Designing a minibinder against the 14 kDa subunit of replication protein A

How can a small helical protein cover a surface where greasy side chains lie among charges and exposed backbone groups? Burying nonpolar atoms is favorable, but polar atoms stripped of water generally need new partners. That is the problem posed by this site on the replication protein A 14 kDa subunit from Phlebobranchia.

Target sequence: MDEVYLQPRPRITASMMKQNVGSCVTMMGIVNSGKISSDGSSFQMSVGEDKEIPVLLSSPLNEVLDDVVEVTGTIDEQCNLHCVIYRKLESTVPFDIEAYNTAVQMTHKYPNLCTYQE

Starting binder: MDELFKAFKMLIKLYEYYGLNMKDVIKMLGKVLPHMKFIGKFDKFKKEFYKEAKKIKDKEFRKQVEKLLDKIDKLQ

This is the structural model for those sequences.
Amino acid sequence: MDEVYLQPRPRITASMMKQNVGSCVTMMGIVNSGKISSDGSSFQMSVGEDKEIPVLLSSPLNEVLDDVVEVTGTIDEQCNLHCVIYRKLESTVPFDIEAYNTAVQMTHKYPNLCTYQE
Amino acid sequence: MDELFKAFKMLIKLYEYYGLNMKDVIKMLGKVLPHMKFIGKFDKFKKEFYKEAKKIKDKEFRKQVEKLLDKIDKLQ
């Protein structure tokens, strides 16, 4: 291996946001289409556990967001997610955010269980 | 066990239905499955994990998941 790629940003759940302030992370959520700011610079997304978080954009939205999104960005001390990049996901199948959150929490619970050979 | 198995099924859906990168999903499975092995849940429900993996439509993803299940099965 001539070069080691930086690890992709860790996926976190809403319950992990406070301990990741200042860190760049990836979160998934369901856009609240009724809470997109008028200038397109922010939106709210449901992240499970009956929680909704603000996502702040450096450039106004130029597309409709109304379903599942994957957001990578940094968390500030008010638990806003400052979007670096997002990806809109197709959603013809119901997204089970709670099952996703369980899976993500498990990937963090035992971090010292080593990487298995590929 | 339903909750842990739901997490396994959800990770498969992330690739098949939500288009997450295969490498990323396999990495997440590689973190989740050893935990299930450690707490005894993998061995107890081994047949169900393999049955679910056989339902995967994408041949390459199915091979990667089955390969990972085989590695987990061999853990002490």
């Amino acid at each position: 291996m001539d070069e080691v790629y930086l690890q992709p940003r860790p996926r976190i759940t809403a319950s992990m946001m406070k301990q990741n302030v200042g860190s760049c992370v990836t979160m998934m959520g369901i856009v609240n289409s009724g809470k997109i700011s008028s200038d397109g610079s922010s939106f709210q997304m449901s992240v499970g556990e009956d929680k909704e978080i603000p996502v702040l954009l450096s450039s106004p939205l130029n597309e409709v967001l109304d379903d599942v999104v994957e957001v990578t960005g940094t968390i500030d001390e008010q638990c806003n997610l400052h979007c670096v990049i997002y990806r809109k996901l197709e959603s013809t199948v119901p997204f089970d955010i709670e099952a996703y959150n369980t899976a993500v929490q498990m990937t963090h619970k035992y971090p010292n269980l080593c990487t298995y050979q590929e | 066990m339903d909750e842990l198995f739901k997490a396994f099924k959800m990770l498969i859906k992330l690739y098949e239905y939500y288009g997450l990168n295969m490498k990323d999903v396999i990495k997440m499975l590689g973190k989740v499955l050893p935990h299930m092995k450690f707490i005894g849940k993998f061995d107890k429900f081994k047949k169900e994990f393999y049955k679910e993996a056989k339902k995967i439509k994408d041949k390459e993803f199915r091979k990667q998941v089955e390969k990972l299940l085989d590695k987990i099965d061999k853990l002490q």

Every structure and binding effect described here is predicted by computation, not measured. Each mutant is made from and compared with the incumbent, the best design so far, and its swaps are kept only if it takes that place. Swapped residues belong to the binder, and the partners they touch belong to the target.

Problem: Binder Y18, in helix 1, lies against L89, S91 and F95 and hydrogen-bonds to R87 and the backbone of V93, P94 and F95. What does Y18→D do?

Solution: It is expected to reduce affinity. Aspartate keeps only L89 and the main-chain bond to R87. It is probably too short to reach the target backbone, and its charge suits the nonpolar surroundings poorly.

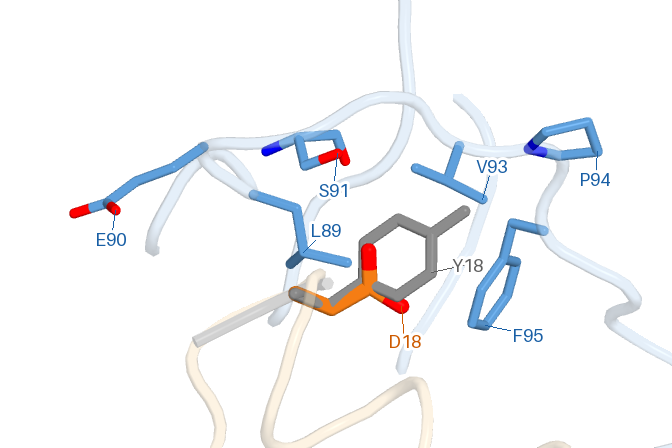
Y18→D near target L89, V93 and F95, with the old side chain gray, the new one orange and target residues blue. Throughout, dashed lines are the polar contacts of just the one model drawn; the text follows the consensus of the predictions, so the two can differ.

Problem: Binder K71, in helix 4, has no steady partner. How does the charge reversal K71→E fare?

Solution: Predicted binding is about the same. Glutamate finds no partner either, so charge here seems to matter little.

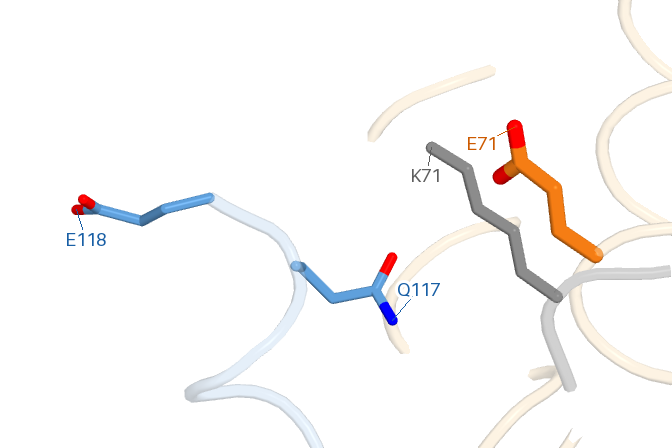
K71→E with target Q117 and E118.

Problem: Binder M36, in helix 2, touches M106, while K71 is free. What follows from M36→W with K71→H?

Solution: The mutant underperforms badly in silico, and no reliable bound arrangement emerges. Since position 71 tolerates glutamate, crowding by the bulky tryptophan is the likelier cause, though neither swap is tested alone.

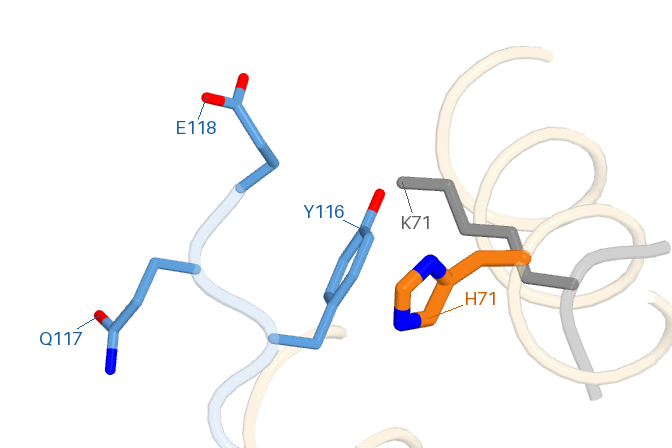
K71→H with target Y116, Q117 and E118.

Problem: Binder A7, in helix 1, sits against T102 and A103. What happens when A7→S adds a hydroxyl?

Solution: Expected affinity hardly moves. Serine keeps A103, loses T102 and hydrogen-bonds to the backbone of A99. The bond may merely repay the cost of taking the hydroxyl out of water.

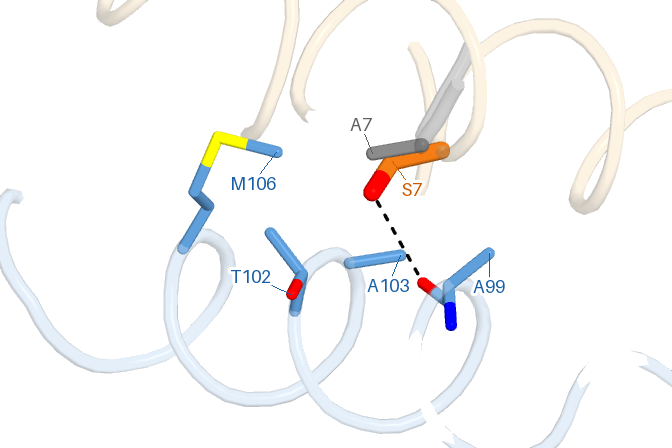
A7→S beside target A99, T102 and A103.

Problem: Binder L11, in helix 1, rests on A103, and L75, in the tail, has no lasting contact. What comes of L11→I with L75→M?

Solution: The mutant roughly matches the incumbent in silico. Isoleucine still meets A103 and methionine stays free, as might be expected when size and greasiness are conserved.

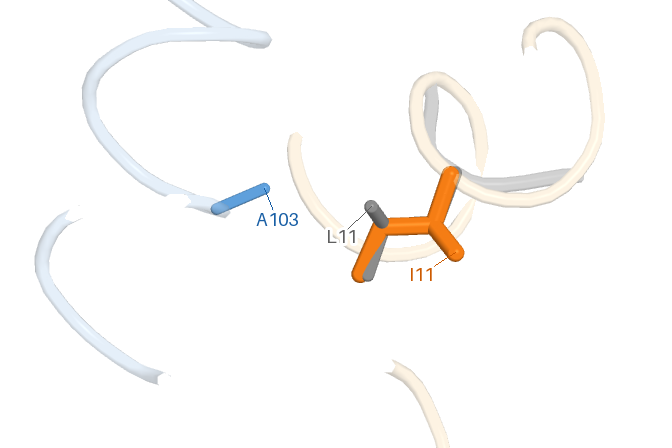
L11→I beside target A103.

Problem: In binder helix 2, K27 has no steady partner and P34 touches L113. What do K27→H and P34→K do together?

Solution: They are expected to enhance affinity greatly, and this mutant becomes the incumbent. K34 still touches L113 and H27 is free, while binder M10, L14 and Y18 pick up D96, F95 and V68, respectively. Removing a proline may regularize the helix and seat the whole binder better, but the credit cannot be divided between the swaps.

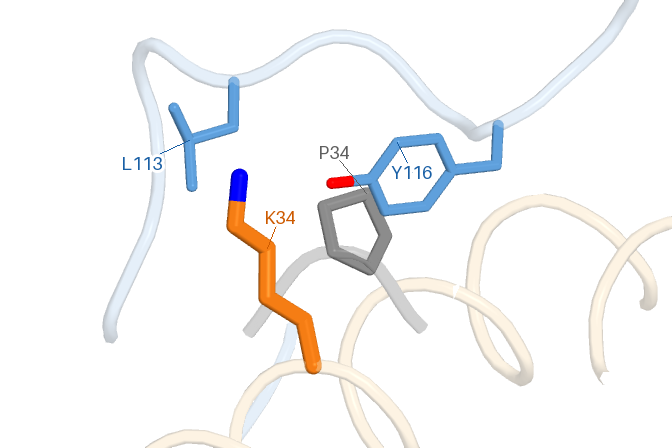
P34→K with target L113 and Y116.

Problem: Binder L11 still rests on A103, and L75 remains free. How about L11→F with L75→Y?

Solution: This mutant is predicted to bind far worse. Phenylalanine reaches T107 as well as A103, tyrosine finds no partner, and the binder shifts, losing contacts with T102, D96 and V68. The ring at position 11 may be too large for a space that accepts leucine or isoleucine, although its effect is not isolated.

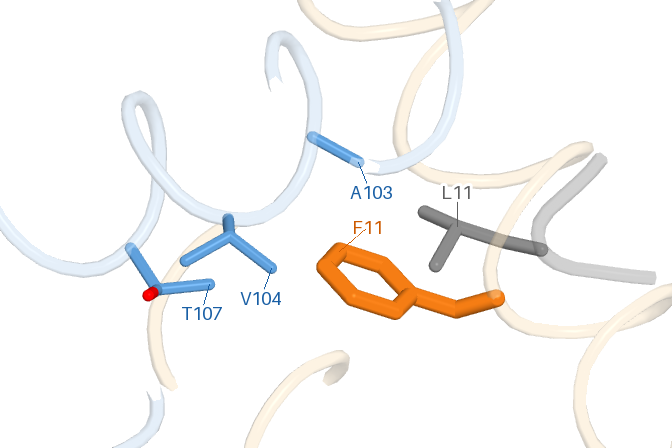
L11→F near target A103, V104 and T107.

Problem: Binder H27, in helix 2, makes no persistent contact. What is the effect of H27→P?

Solution: The mutant underperforms in silico. Proline has no partner either, but binder D24 now lies near the like-charged target E70, and binder K31 loses M106. Proline probably distorts the helix, disturbing its neighbors.

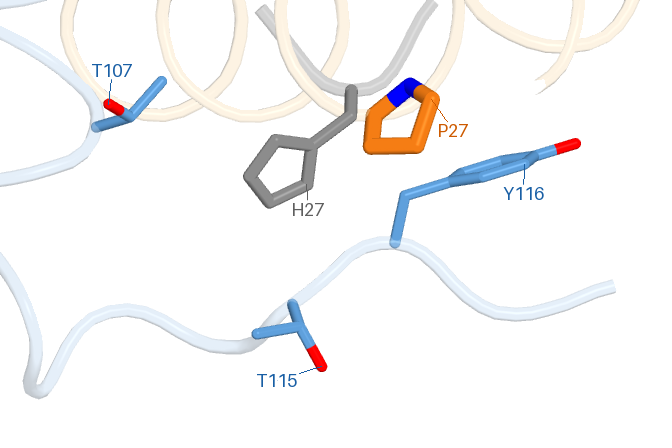
H27→P with target T107, T115 and Y116.

Problem: Binder K31, in helix 2, lies along M106, T107, Y110 and L113, hydrogen-bonding to the backbone of Y110 and L113. Binder L68, in helix 4, is free. What do K31→V and L68→Y bring?

Solution: The pair is expected to reduce affinity. Valine keeps the packing without the hydrogen bonds, and tyrosine reaches C114 and Y116. The lost bonds, valine's modest helix propensity or the added ring could each contribute.

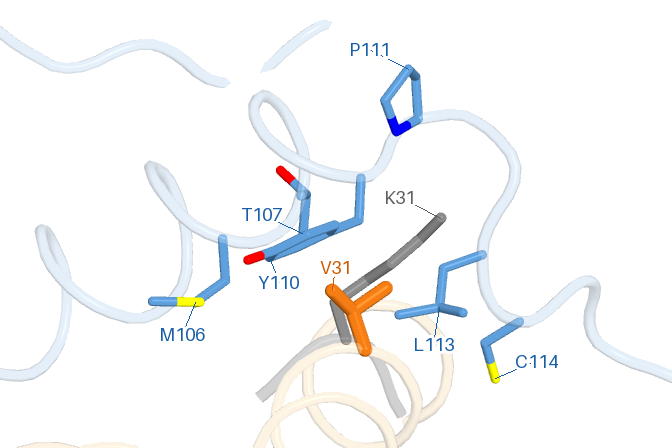
K31→V among target M106, T107, Y110 and L113.

Problem: Binder Y17, in helix 1, covers V93. How does Y17→S fare?

Solution: It underperforms by a wide margin in silico. Serine only grazes E90, S91 and V93, and binder A7, M10 and L14 lose contacts too. The ring probably shields the valine and steadies helix 1 on the target.

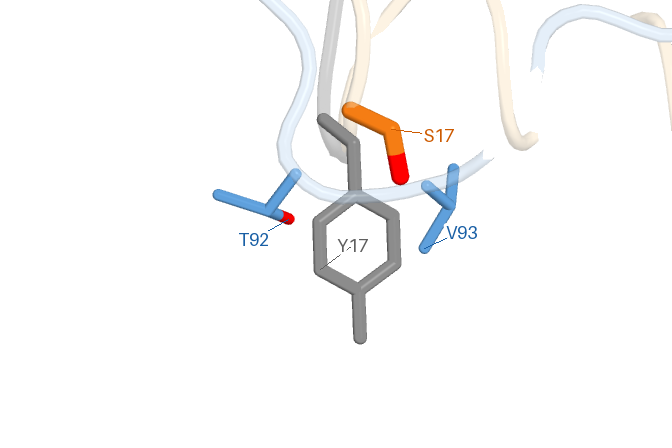
Y17→S beside target T92 and V93.

Problem: Binder L14, in helix 1, nestles among target M28, F95 and Y100, while F38, in helix 2, just brushes Y110. What results from L14→Q with F38→L?

Solution: Much worse binding is predicted. Glutamine retains only F95, although the new leucine settles against Y110. A polar amide in a hydrophobic cluster is the likelier culprit, but the paired swaps leave that unproven.

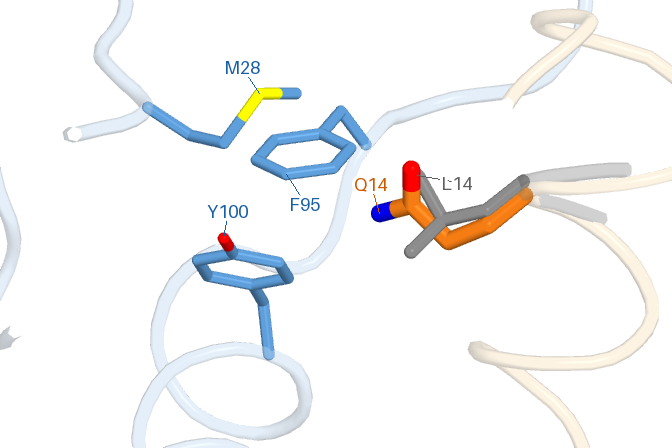
L14→Q among target M28, F95 and Y100.

Problem: In binder helix 1, K6 skims D96 and A99, while Y18 contacts V68, L89 and S91 and bonds to the backbone of V93 and F95. What about K6→I with Y18→S?

Solution: The swaps are expected to reduce affinity sharply, and the binder cannot be placed with confidence. Taken with Y18→D, this suggests that short polar side chains cannot replace tyrosine's reach and bulk, though K6→I may contribute.

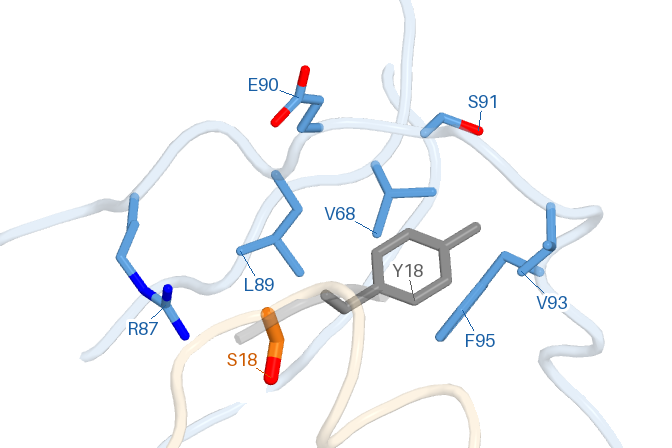
Y18→S, overlaid on the incumbent's pose, with target V68, L89, V93 and F95.

Problem: Binder K31 still spans M106, T107, Y110 and L113, with its hydrogen bonds to the target backbone. What does K31→A do?

Solution: The mutant is predicted to bind better and becomes the incumbent. Alanine touches only M106 and T107, but binder H27 gains T107 and binder M28 gains Y100 and A103. A small, helix-favoring residue may let helix 2 settle closer than lysine or valine does. Lost hydrogen bonds alone therefore seem unlikely to explain the valine mutant.

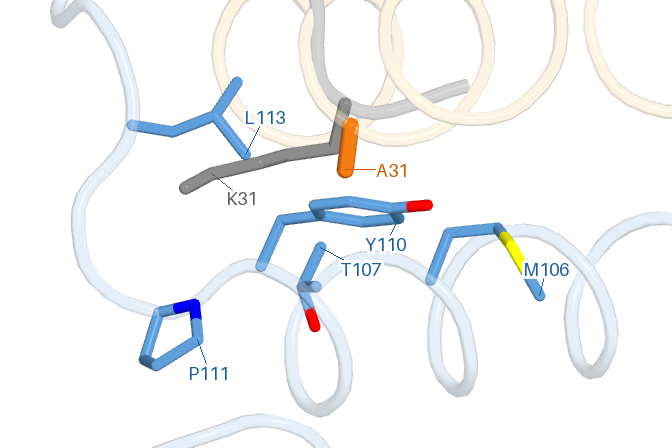
K31→A with target M106, T107, Y110 and L113.

Problem: In binder helix 2, K23 touches Y116, while H35 meets M106 and hydrogen-bonds to Y110. What follows from K23→P with H35→E?

Solution: Predicted affinity is essentially unchanged. Proline keeps Y116, perhaps tolerated because it lies near the start of the helix. Glutamate preserves histidine's contacts and adds a salt bridge to K109, whose benefit may be offset by the cost of shedding water.

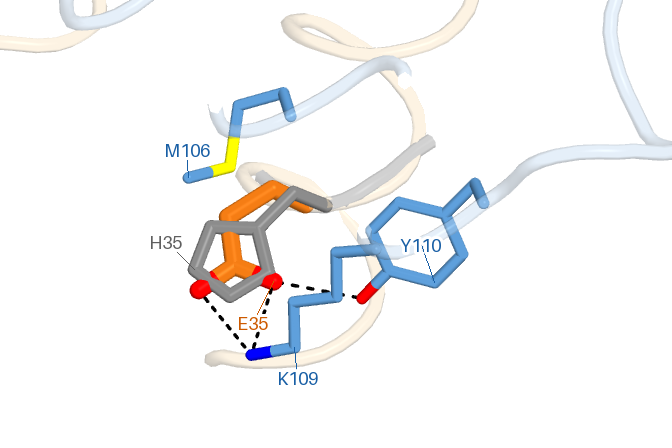
H35→E near target M106, K109 and Y110.

Problem: In binder helix 4, E60 is free, while Q64 touches Y116 and bonds to the backbone of Q117. How do E60→R and Q64→N fare?

Solution: The result is about level in silico. Arginine hydrogen-bonds to Y116, and asparagine keeps Y116 but loses Q117, so gain and loss may cancel.

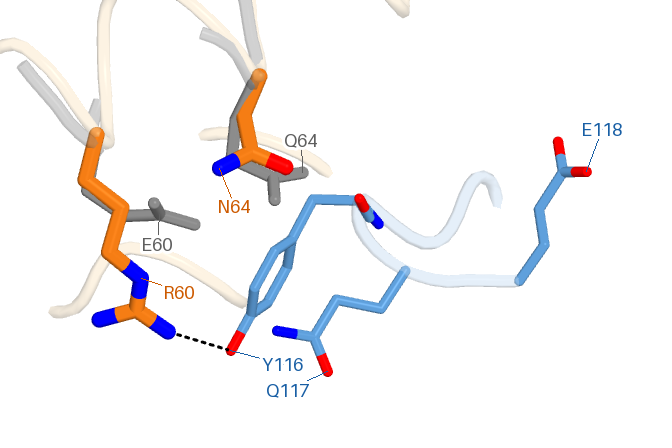
E60→R and Q64→N with target Y116, Q117 and E118.

Problem: Binder G19, in the loop after helix 1, bonds through its backbone to R87. What is the effect of G19→W?

Solution: This mutant is predicted to bind worse. The R87 bond survives, but binder L4 loses M106. Glycine may allow a turn that tryptophan strains, though the local contacts do not show why.

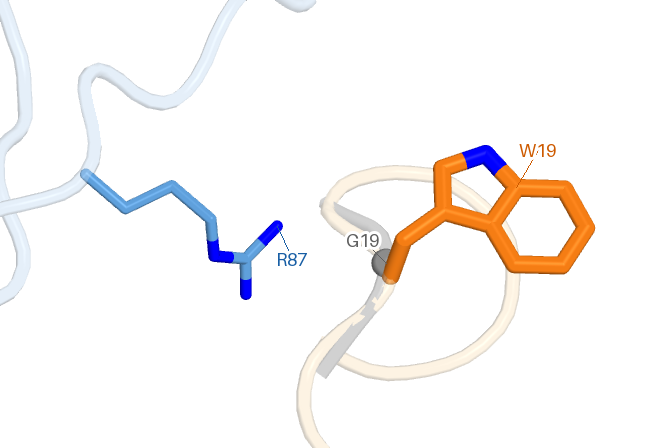
G19→W beside target R87.

Problem: In helix 2, binder K34 lies against Y110 and L113, and H35 against M106 and Y110. What comes of K34→I with H35→E?

Solution: Little change in affinity is expected. Isoleucine keeps lysine's partners, so position 34 seems not to need a charge. Glutamate again pairs with K109 without evident net benefit.

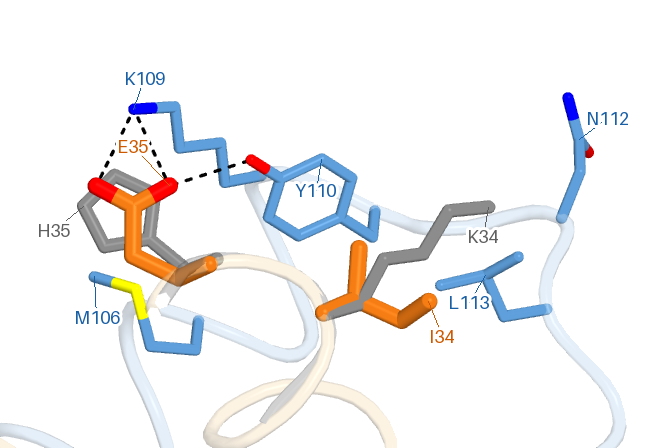
K34→I and H35→E with target M106, K109, Y110 and L113.

Problem: Binder V32, in helix 2, sits against A103 and M106. What does V32→M do?

Solution: It underperforms severely in silico. Methionine loses A103 and scarcely reaches M106, while binder L4 and A7 lose M106 and T102, respectively. The longer chain probably cannot fit where compact valine does.

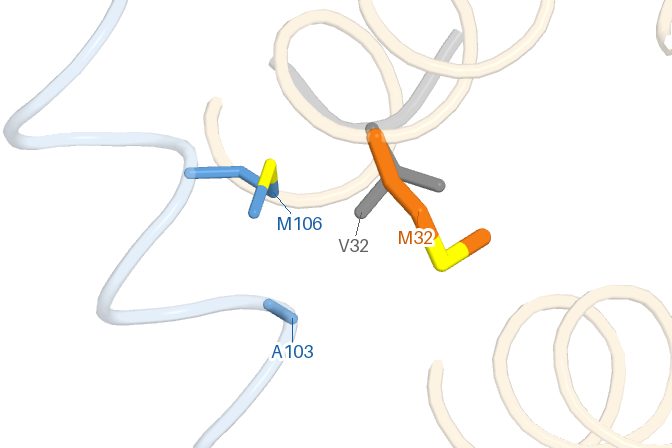
V32→M beside target A103 and M106.

The best design overall carries K27→H, P34→K and K31→A. It is predicted to bind far better than the starting binder, with a confidently modelled interface.

Final sequence: MDELFKAFKMLIKLYEYYGLNMKDVIHMLGAVLKHMKFIGKFDKFKKEFYKEAKKIKDKEFRKQVEKLLDKIDKLQ

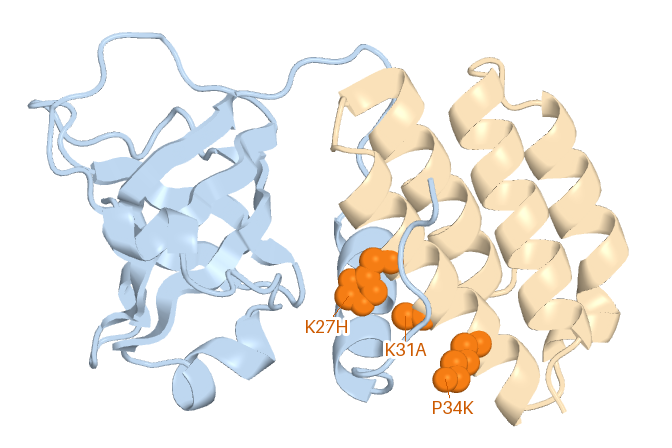
The final complex, with the target pale blue, the binder pale orange and the side chains changed by K27→H, P34→K and K31→A as orange spheres.

The predictions favor a binder whose first helix covers the target's hydrophobic patch around V93, F95 and Y100. That means leucine at binder position 14, a tyrosine ring at 17, and a tyrosine at 18 that both packs and reaches the target backbone. Against the target helix bearing A103, M106 and T107, they favor a close fit: alanine or serine at 7, leucine or isoleucine at 11, alanine at 31 and valine at 32. Glycine suits the loop at 19.

They disfavor short or polar replacements in the hydrophobic patch, extra bulk at 32 and probably at 11 and 36, and proline in the middle of helix 2. New polar links at the rim, to target K109 or Y116, bring no clear predicted gain.